Researcher: The target is a bacterial hydrogenase formation chaperone of the HypC/HybG/HupF family.

Target sequence: MCLGIPMQVLDVDGFVARCEARGIQRDVSLFLLQDEALTPGDFVMVHVGYAIQKMSEQEARSAWELYDEMLGQLEGGSVDA

Starting nanobody, numbered sequentially: DVQLQESGGGLVQAGGSLRLSCAASGSTHPILIRGWWRQAPGKEREFVARINYLGRPSLADSVKGRFTISIDSAENTLALQMNRLKPEDTAVYYCFAFNTRVYWGQGTQVTVSS

In silico complex, binder last:
Amino acid sequence: MCLGIPMQVLDVDGFVARCEARGIQRDVSLFLLQDEALTPGDFVMVHVGYAIQKMSEQEARSAWELYDEMLGQLEGGSVDA
Amino acid sequence: DVQLQESGGGLVQAGGSLRLSCAASGSTHPILIRGWWRQAPGKEREFVARINYLGRPSLADSVKGRFTISIDSAENTLALQMNRLKPEDTAVYYCFAFNTRVYWGQGTQVTVSS
Repeated sequence: MCLGIPMQVLDVDGFVARCEARGIQRDVSLFLLQDEALTPGDFVMVHVGYAIQKMSEQEARSAWELYDEMLGQLEGGSVDA
Repeated sequence: DVQLQESGGGLVQAGGSLRLSCAASGSTHPILIRGWWRQAPGKEREFVARINYLGRPSLADSVKGRFTISIDSAENTLALQMNRLKPEDTAVYYCFAFNTRVYWGQGTQVTVSS
């Protein structure tokens, strides 16, 4: 299970990356992944403003599919479980 | 609030081994990543190794095959086994830990004589 939000790297400047998920962009610290070769297009798991794990595109997609499944259970115009 | 205490540094001849330890205490949050950085005189601090909460290690290319990082869960102690040491490994080694922020130890000197 994921400890954070999968985000896509848009740009890397030193130890900070501009990342995006679902139209929301954030600056994310790469301090914890400095040994990883991160480039635009890569995916990372973000926890409390830090990238904590490099993810494959497949892993990121699977995590978002799970989130979409959970959100779909809440659709219907009322509060549902 | 996390306190880190390194030990195990010292002087060793090239080709020798040392084992560094880092005890962690005082945390009110789960520690998600632990690791080691080092700083040689006149150089910037550089990454050495980390291990995440799932036990997956990652090491800098310069130490792969020679260094091993591990956690002793019974003692809540991070270890760095350093084998086949080279003079280039001479540095102050800093333990670090991350939960919601990054914490550093005070550092331990490792000196490798040629």

Modeller: All structures and binding outcomes here are computed predictions, not measurements.

Researcher: The first round pairs R50H and Y53G in the binder's CDR2. What happens?

Modeller: The starting design has no reliable pose, so neither old residue has known partners. The pair is predicted to bind worse. The variant also lacks a reliable pose, leaving no contacts to explain why.

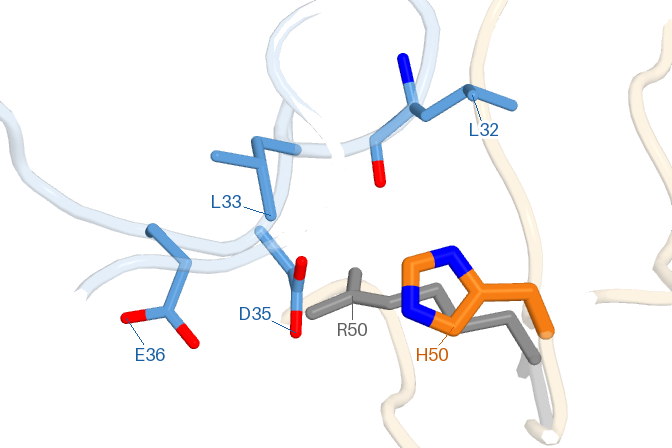
R50H near target Leu32, Leu33, Asp35 and Glu36, with the old side chain gray, the new one orange and the target's residues blue. Each close-up shows one of several predicted models, with close polar atoms joined by dashes; the discussion ignores those that don't recur across predictions.

Researcher: What about S58G in CDR2 with V102I in CDR3, again without known contacts?

Modeller: They are expected to help, and this becomes the parent sequence. A pose emerges, with Ile102 against target Phe31, Leu32 and Tyr50, and Gly58 grazing target Asp35. Isoleucine's extra carbon may suit that hydrophobic patch, but neither edit can be credited alone.

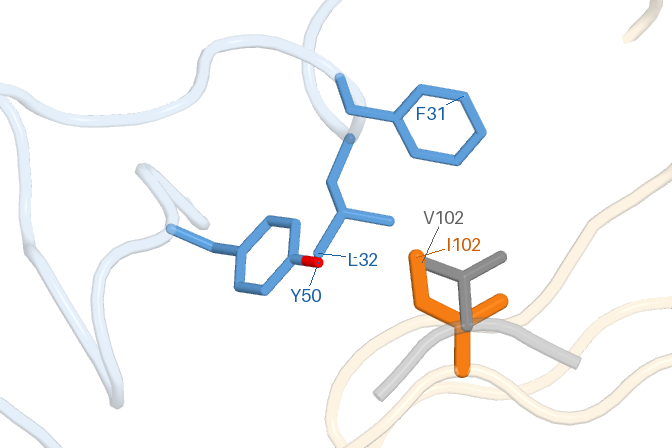
V102I beside target Phe31, Leu32 and Tyr50.

Researcher: Binder Ile33, in CDR1, rests on target Leu32 and Ile52. How does I33V fare?

Modeller: It is superior by the score and is carried forward. Valine keeps both partners, and binder Tyr53 gains packing on target Ile52. The smaller side chain may let neighboring loops settle closer.

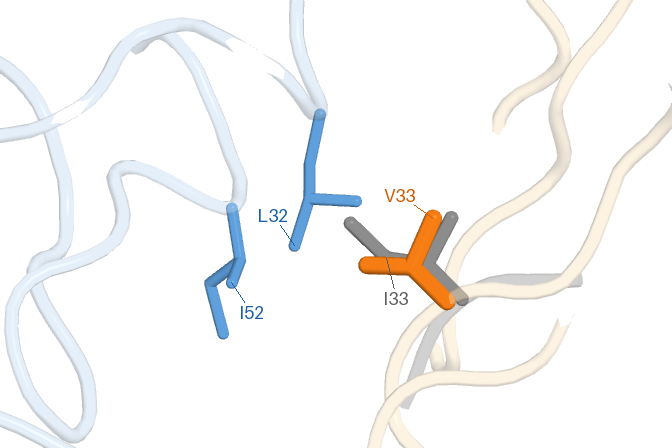
I33V beside target Leu32 and Ile52.

Researcher: Next is F98I in CDR3, where the binder's phenylalanine lies against target Leu32, His47, Tyr50 and Ile52.

Modeller: That is predicted to destabilize the complex greatly, and no dependable pose remains. Isoleucine is hydrophobic too, but probably cannot cover the same surface as a flat ring.

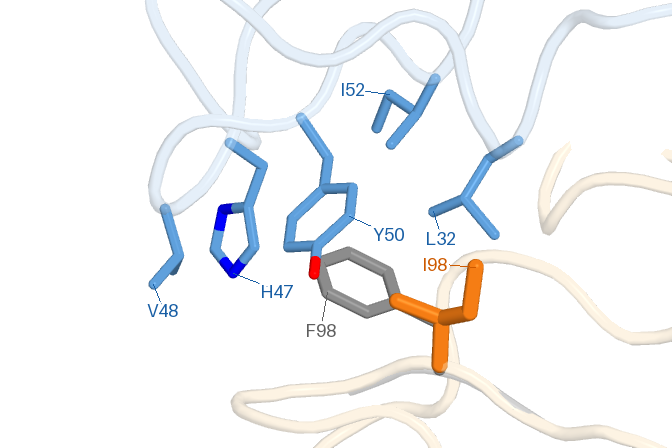
F98I laid onto the parent's pose, near target Leu32, His47, Tyr50 and Ile52.

Researcher: And F98L with R56H? Binder Arg56, in CDR2, forms a salt bridge with target Glu59.

Modeller: The pair is expected to hurt badly. Leu98 keeps most of the ring's partners but trades target Ile52 for Val48. His56 makes no lasting contact, and binder Tyr53 leaves target Ile52. Losing either the ring or the salt bridge could be responsible.

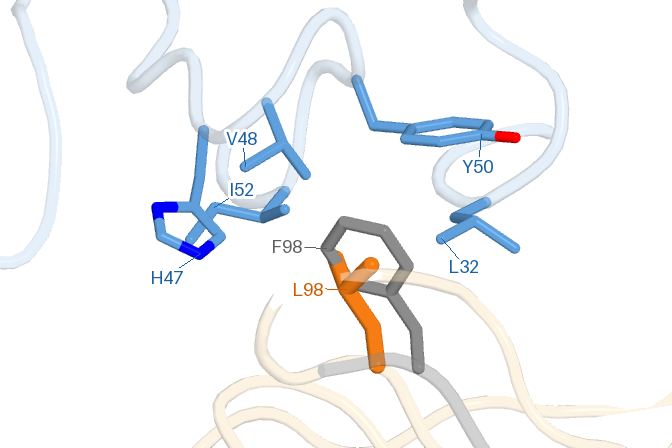
F98L among target Leu32, His47, Val48, Tyr50 and Ile52.

Researcher: What does F98N do at that same ring position?

Modeller: It is far inferior by the score, with no trustworthy pose. A small polar amide presumably offers little to target Leu32 and Ile52.

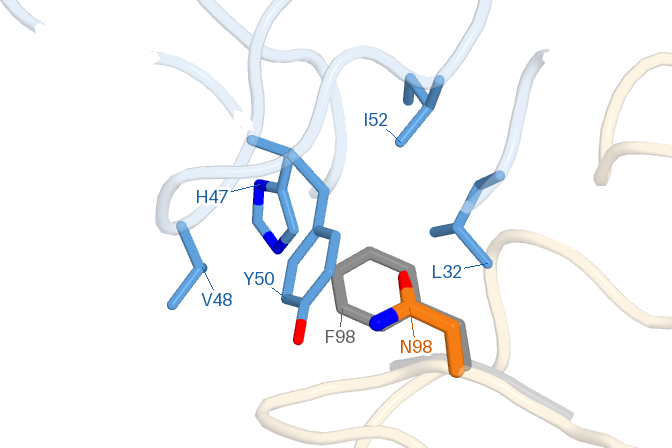
F98N near target Leu32, His47, Tyr50 and Ile52.

Researcher: Binder Gly58 only brushes target Asp35. What comes of G58N?

Modeller: It is predicted to bind worse. Asn58 hydrogen-bonds to target Glu36, and binder Arg50 gains contacts with target Leu33 and the Leu32 backbone. However, binder Phe47 loses target Gln34, and binder Tyr53 loses target Ile52. The added side chain may shift the binder, costing packing that the hydrogen bonds don't repay.

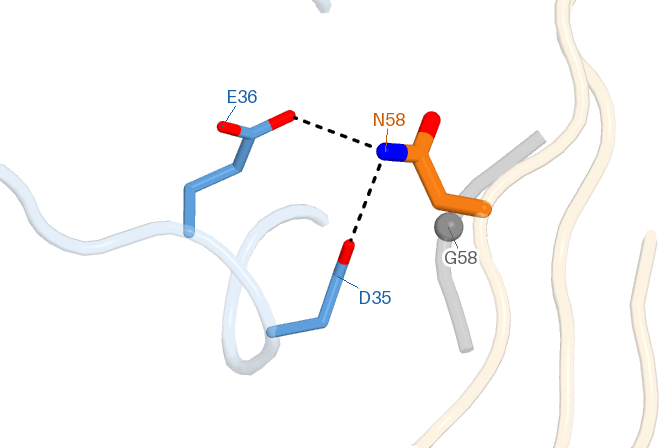
G58N beside target Asp35 and Glu36.

Researcher: Binder Tyr53 sits on target Leu3 and Ile52. How about Y53R?

Modeller: The edit is expected to hurt considerably. Arginine finds no stable partner, and the backbone hydrogen bond from binder Asn99 to target His47 disappears. A flexible, charged side chain seems a poor match for this nonpolar spot.

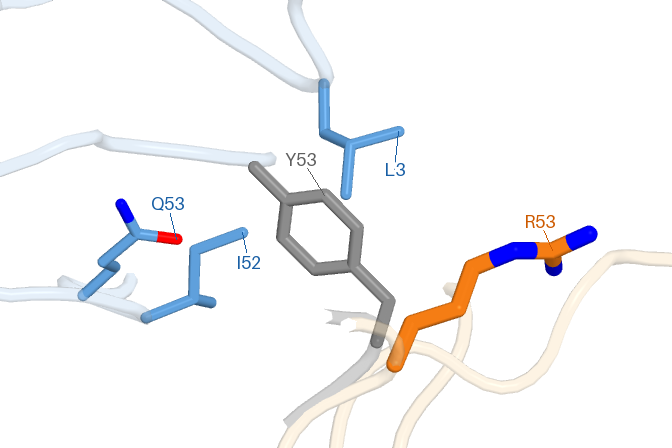
Y53R near target Leu3, Ile52 and Gln53.

Researcher: Suppose Y53W and F98N come together, replacing both rings that touch target Ile52.

Modeller: That is predicted to bind much worse, without a credible pose. F98N did the same alone, so this says little about tryptophan.

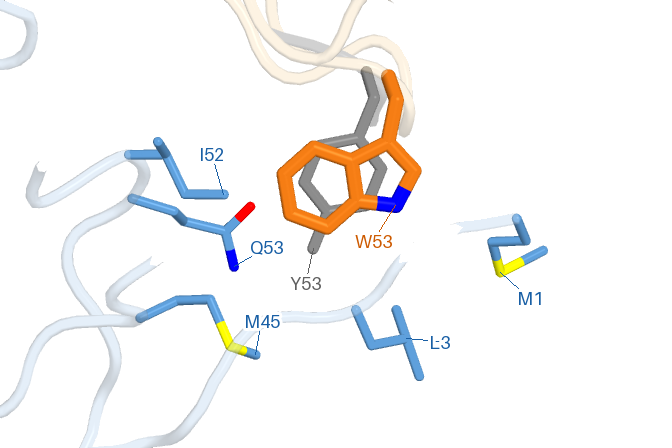
Y53W near target Leu3, Met45, Ile52 and Gln53.

Researcher: Binder Ile102 contacts target Phe31, Leu32 and Tyr50. What does I102Y do?

Modeller: It is predicted to destabilize the complex severely, and the pose becomes uncertain. Tyrosine may be too bulky for a space that accommodates isoleucine.

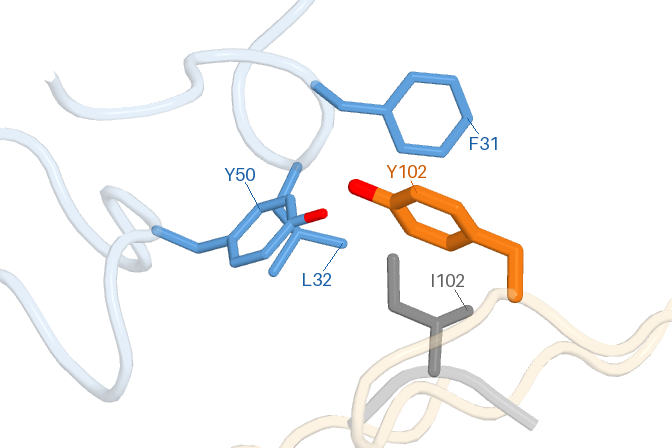
I102Y near target Phe31, Leu32 and Tyr50.

Researcher: Now Y53W with L54V. Binder Tyr53 covers target Leu3 and Ile52, while binder Leu54 just reaches target Gln53.

Modeller: The score is essentially level, so the parent sequence stays. Trp53 keeps tyrosine's partners and adds target Met45 and Gln53, while Val54 has no persistent contact. A larger ring appears to fit, though the edits could offset each other.

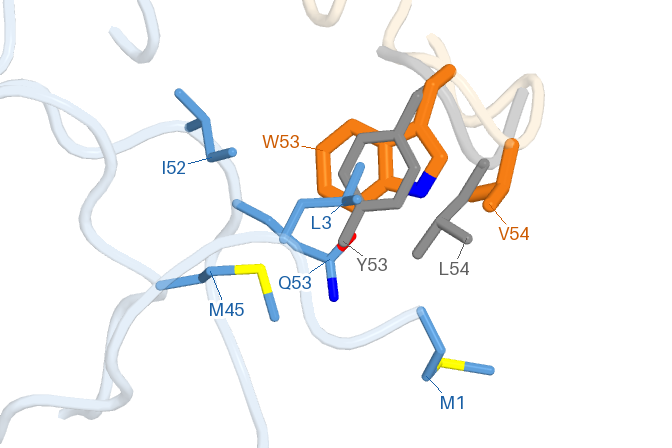
Y53W and L54V near target Leu3, Met45, Ile52 and Gln53.

Researcher: And Y53I with N52S? Binder Asn52 lightly touches target Ile52 and Gln53, next to that tyrosine.

Modeller: This combination is inferior by the score. Ser52 hydrogen-bonds to target Gln53, but Ile53 merely skims target Leu3, and binder Asn99 loses its bond to target His47. That bond also went with Y53R, which points toward the missing ring without clearing serine.

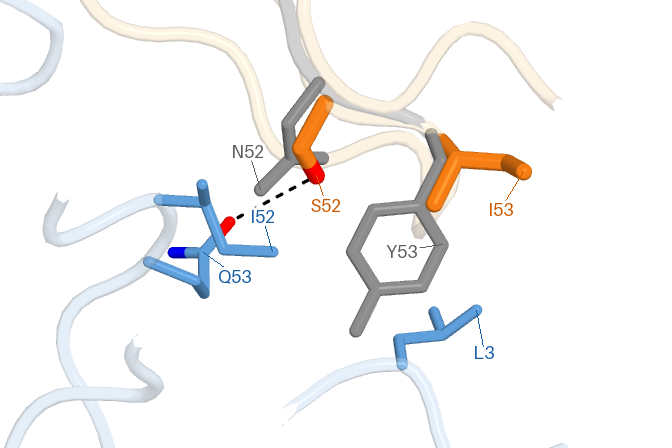
Y53I and N52S near target Leu3, Ile52 and Gln53.

Researcher: What of G58H with F98M? The binder's glycine is near target Asp35, and its phenylalanine covers target Leu32, His47, Tyr50 and Ile52.

Modeller: Much worse binding is predicted, with no reliable pose. Earlier edits at each position were unfavorable, so either crowding at 58 or losing the ring at 98 could explain it.

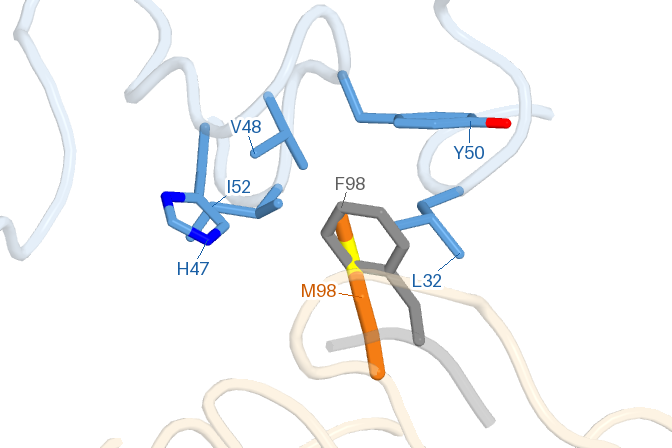
F98M near target Leu32, His47, Tyr50 and Ile52.

Researcher: Binder Phe96, in CDR3, leans on target Leu32. How does F96V turn out?

Modeller: It is predicted to stabilize the complex greatly and joins the parent sequence. Val96 has no consistent target contact. Binder Leu54 now packs against target Gln53, while binder Trp37 loses target Gln34 and binder Ile102 loses target Leu32. Those contacts don't explain the gain; perhaps removing a bulky ring lets the binder seat better.

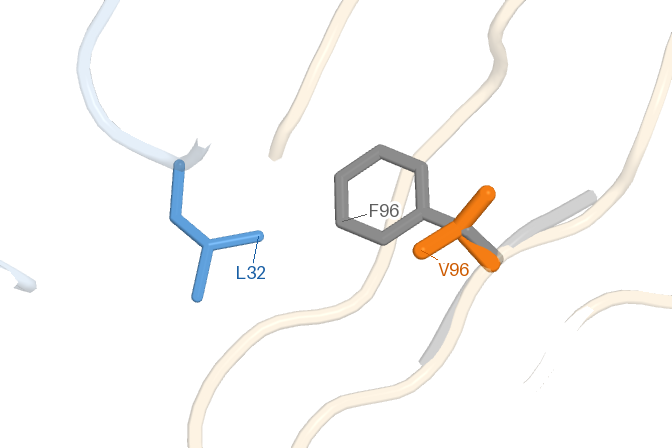
F96V near target Leu32.

Researcher: In this parent sequence, Phe98 still touches target Leu32, His47, Tyr50 and Ile52. What does F98I do here?

Modeller: Again it is expected to hurt badly, and no convincing pose survives. The need for a ring apparently persists with Val96 nearby.

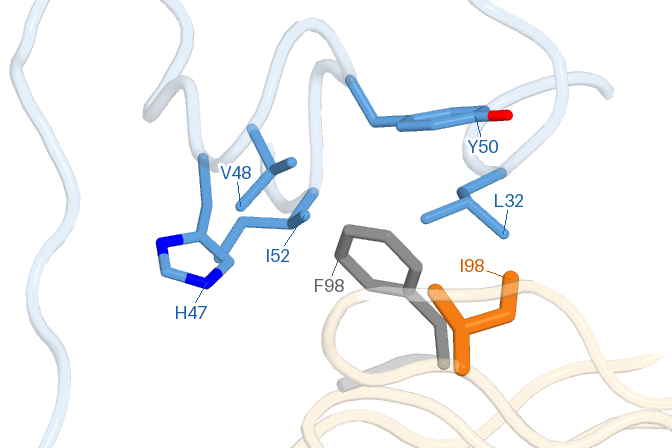
F98I near target Leu32, His47, Tyr50 and Ile52.

Researcher: What about L54I, where the binder's leucine rests against target Gln53?

Modeller: Predicted binding is about unchanged, and the edit isn't kept. Isoleucine retains that contact. Binder Tyr53 gains a hydrogen bond to target Gln53, while binder Asn52 loses its own and binder Arg56 stops packing there. These exchanges seem to cancel.

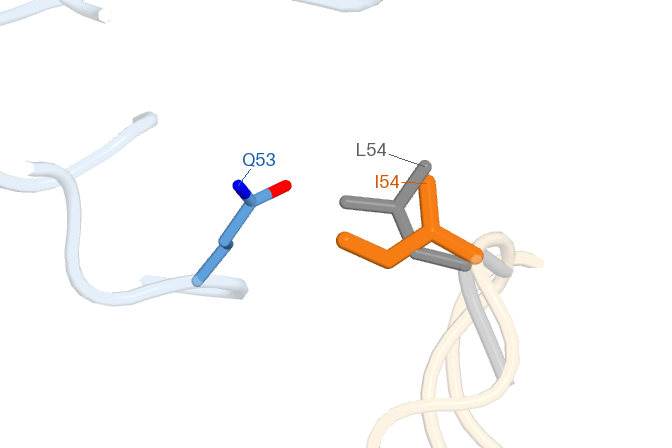
L54I beside target Gln53.

Researcher: And F98Y, adding a hydroxyl to the ring on target Leu32, His47, Tyr50 and Ile52?

Modeller: It ties by the score, so phenylalanine stays. Tyrosine preserves the packing and adds hydrogen bonding to target His47, including its backbone. The ring seems to be what matters, and the new bonds may only repay the cost of burying a polar group.

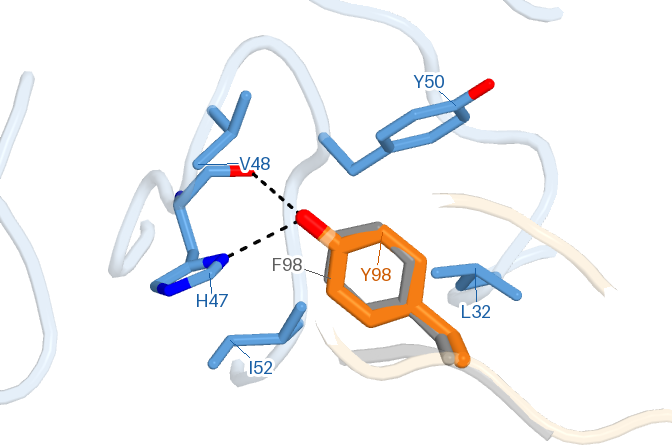
F98Y among target Leu32, His47, Tyr50 and Ile52.

Researcher: Take G58K with I102E. Binder Gly58 grazes target Asp35, and binder Ile102 now lies on target Phe31 and Tyr50.

Modeller: They are predicted to destabilize the complex sharply, leaving no dependable pose. Glutamate would put a charge against aromatic rings, and lysine might crowd position 58 despite the acids nearby. Their effects can't be separated.

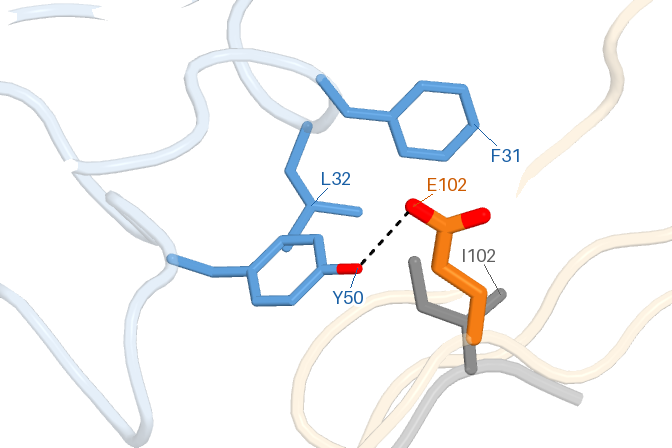
I102E near target Phe31, Leu32 and Tyr50.

Researcher: Binder Arg50 forms salt bridges with target Asp35 and Glu36. What follows from R50F?

Modeller: It is predicted to bind far worse, and the pose is no longer reliable. Phenylalanine cannot pair with those carboxylates, so the acidic loop probably needs the positive charge.

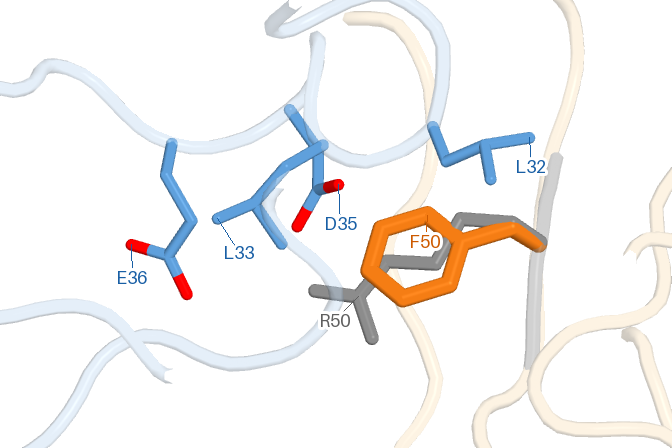
R50F laid onto the parent's pose, near target Leu32, Leu33, Asp35 and Glu36.

Researcher: Which design is best overall?

Modeller: The one carrying I33V, S58G, F96V and V102I. It has a confident modelled interface and is predicted to bind far better than the start.

Final sequence: DVQLQESGGGLVQAGGSLRLSCAASGSTHPILVRGWWRQAPGKEREFVARINYLGRPGLADSVKGRFTISIDSAENTLALQMNRLKPEDTAVYYCVAFNTRIYWGQGTQVTVSS

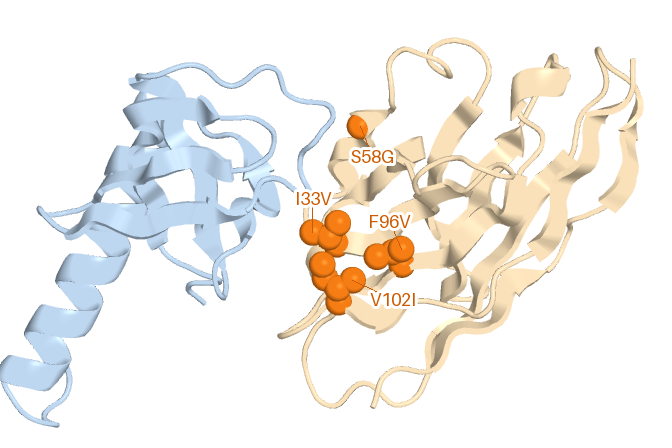
The final complex, with the target pale blue, the binder pale orange and side chains that differ from the start as orange spheres.

Researcher: What does this target want from a binder?

Modeller: The predictions favor hydrophobic packing flanked by salt bridges. Binder position 98 needs phenylalanine or tyrosine against target Leu32, His47, Tyr50 and Ile52. Position 53 favors tyrosine, or possibly tryptophan, over target Leu3 and Ile52, and isoleucine at 102 suits target Phe31 and Tyr50. Binder Arg50 pairs with target Asp35 and Glu36, and binder Arg56 with target Glu59, though the evidence for Arg56 comes only from a paired edit.

Smaller residues are favored elsewhere in the binder: valine at 33 and 96, and probably glycine at 58. The predictions argue against losing the rings at 53 and 98, removing Arg50's charge, or putting a bulky ring or, probably, a charge at 102. Extra hydrogen bonds alone are not expected to make up for lost packing.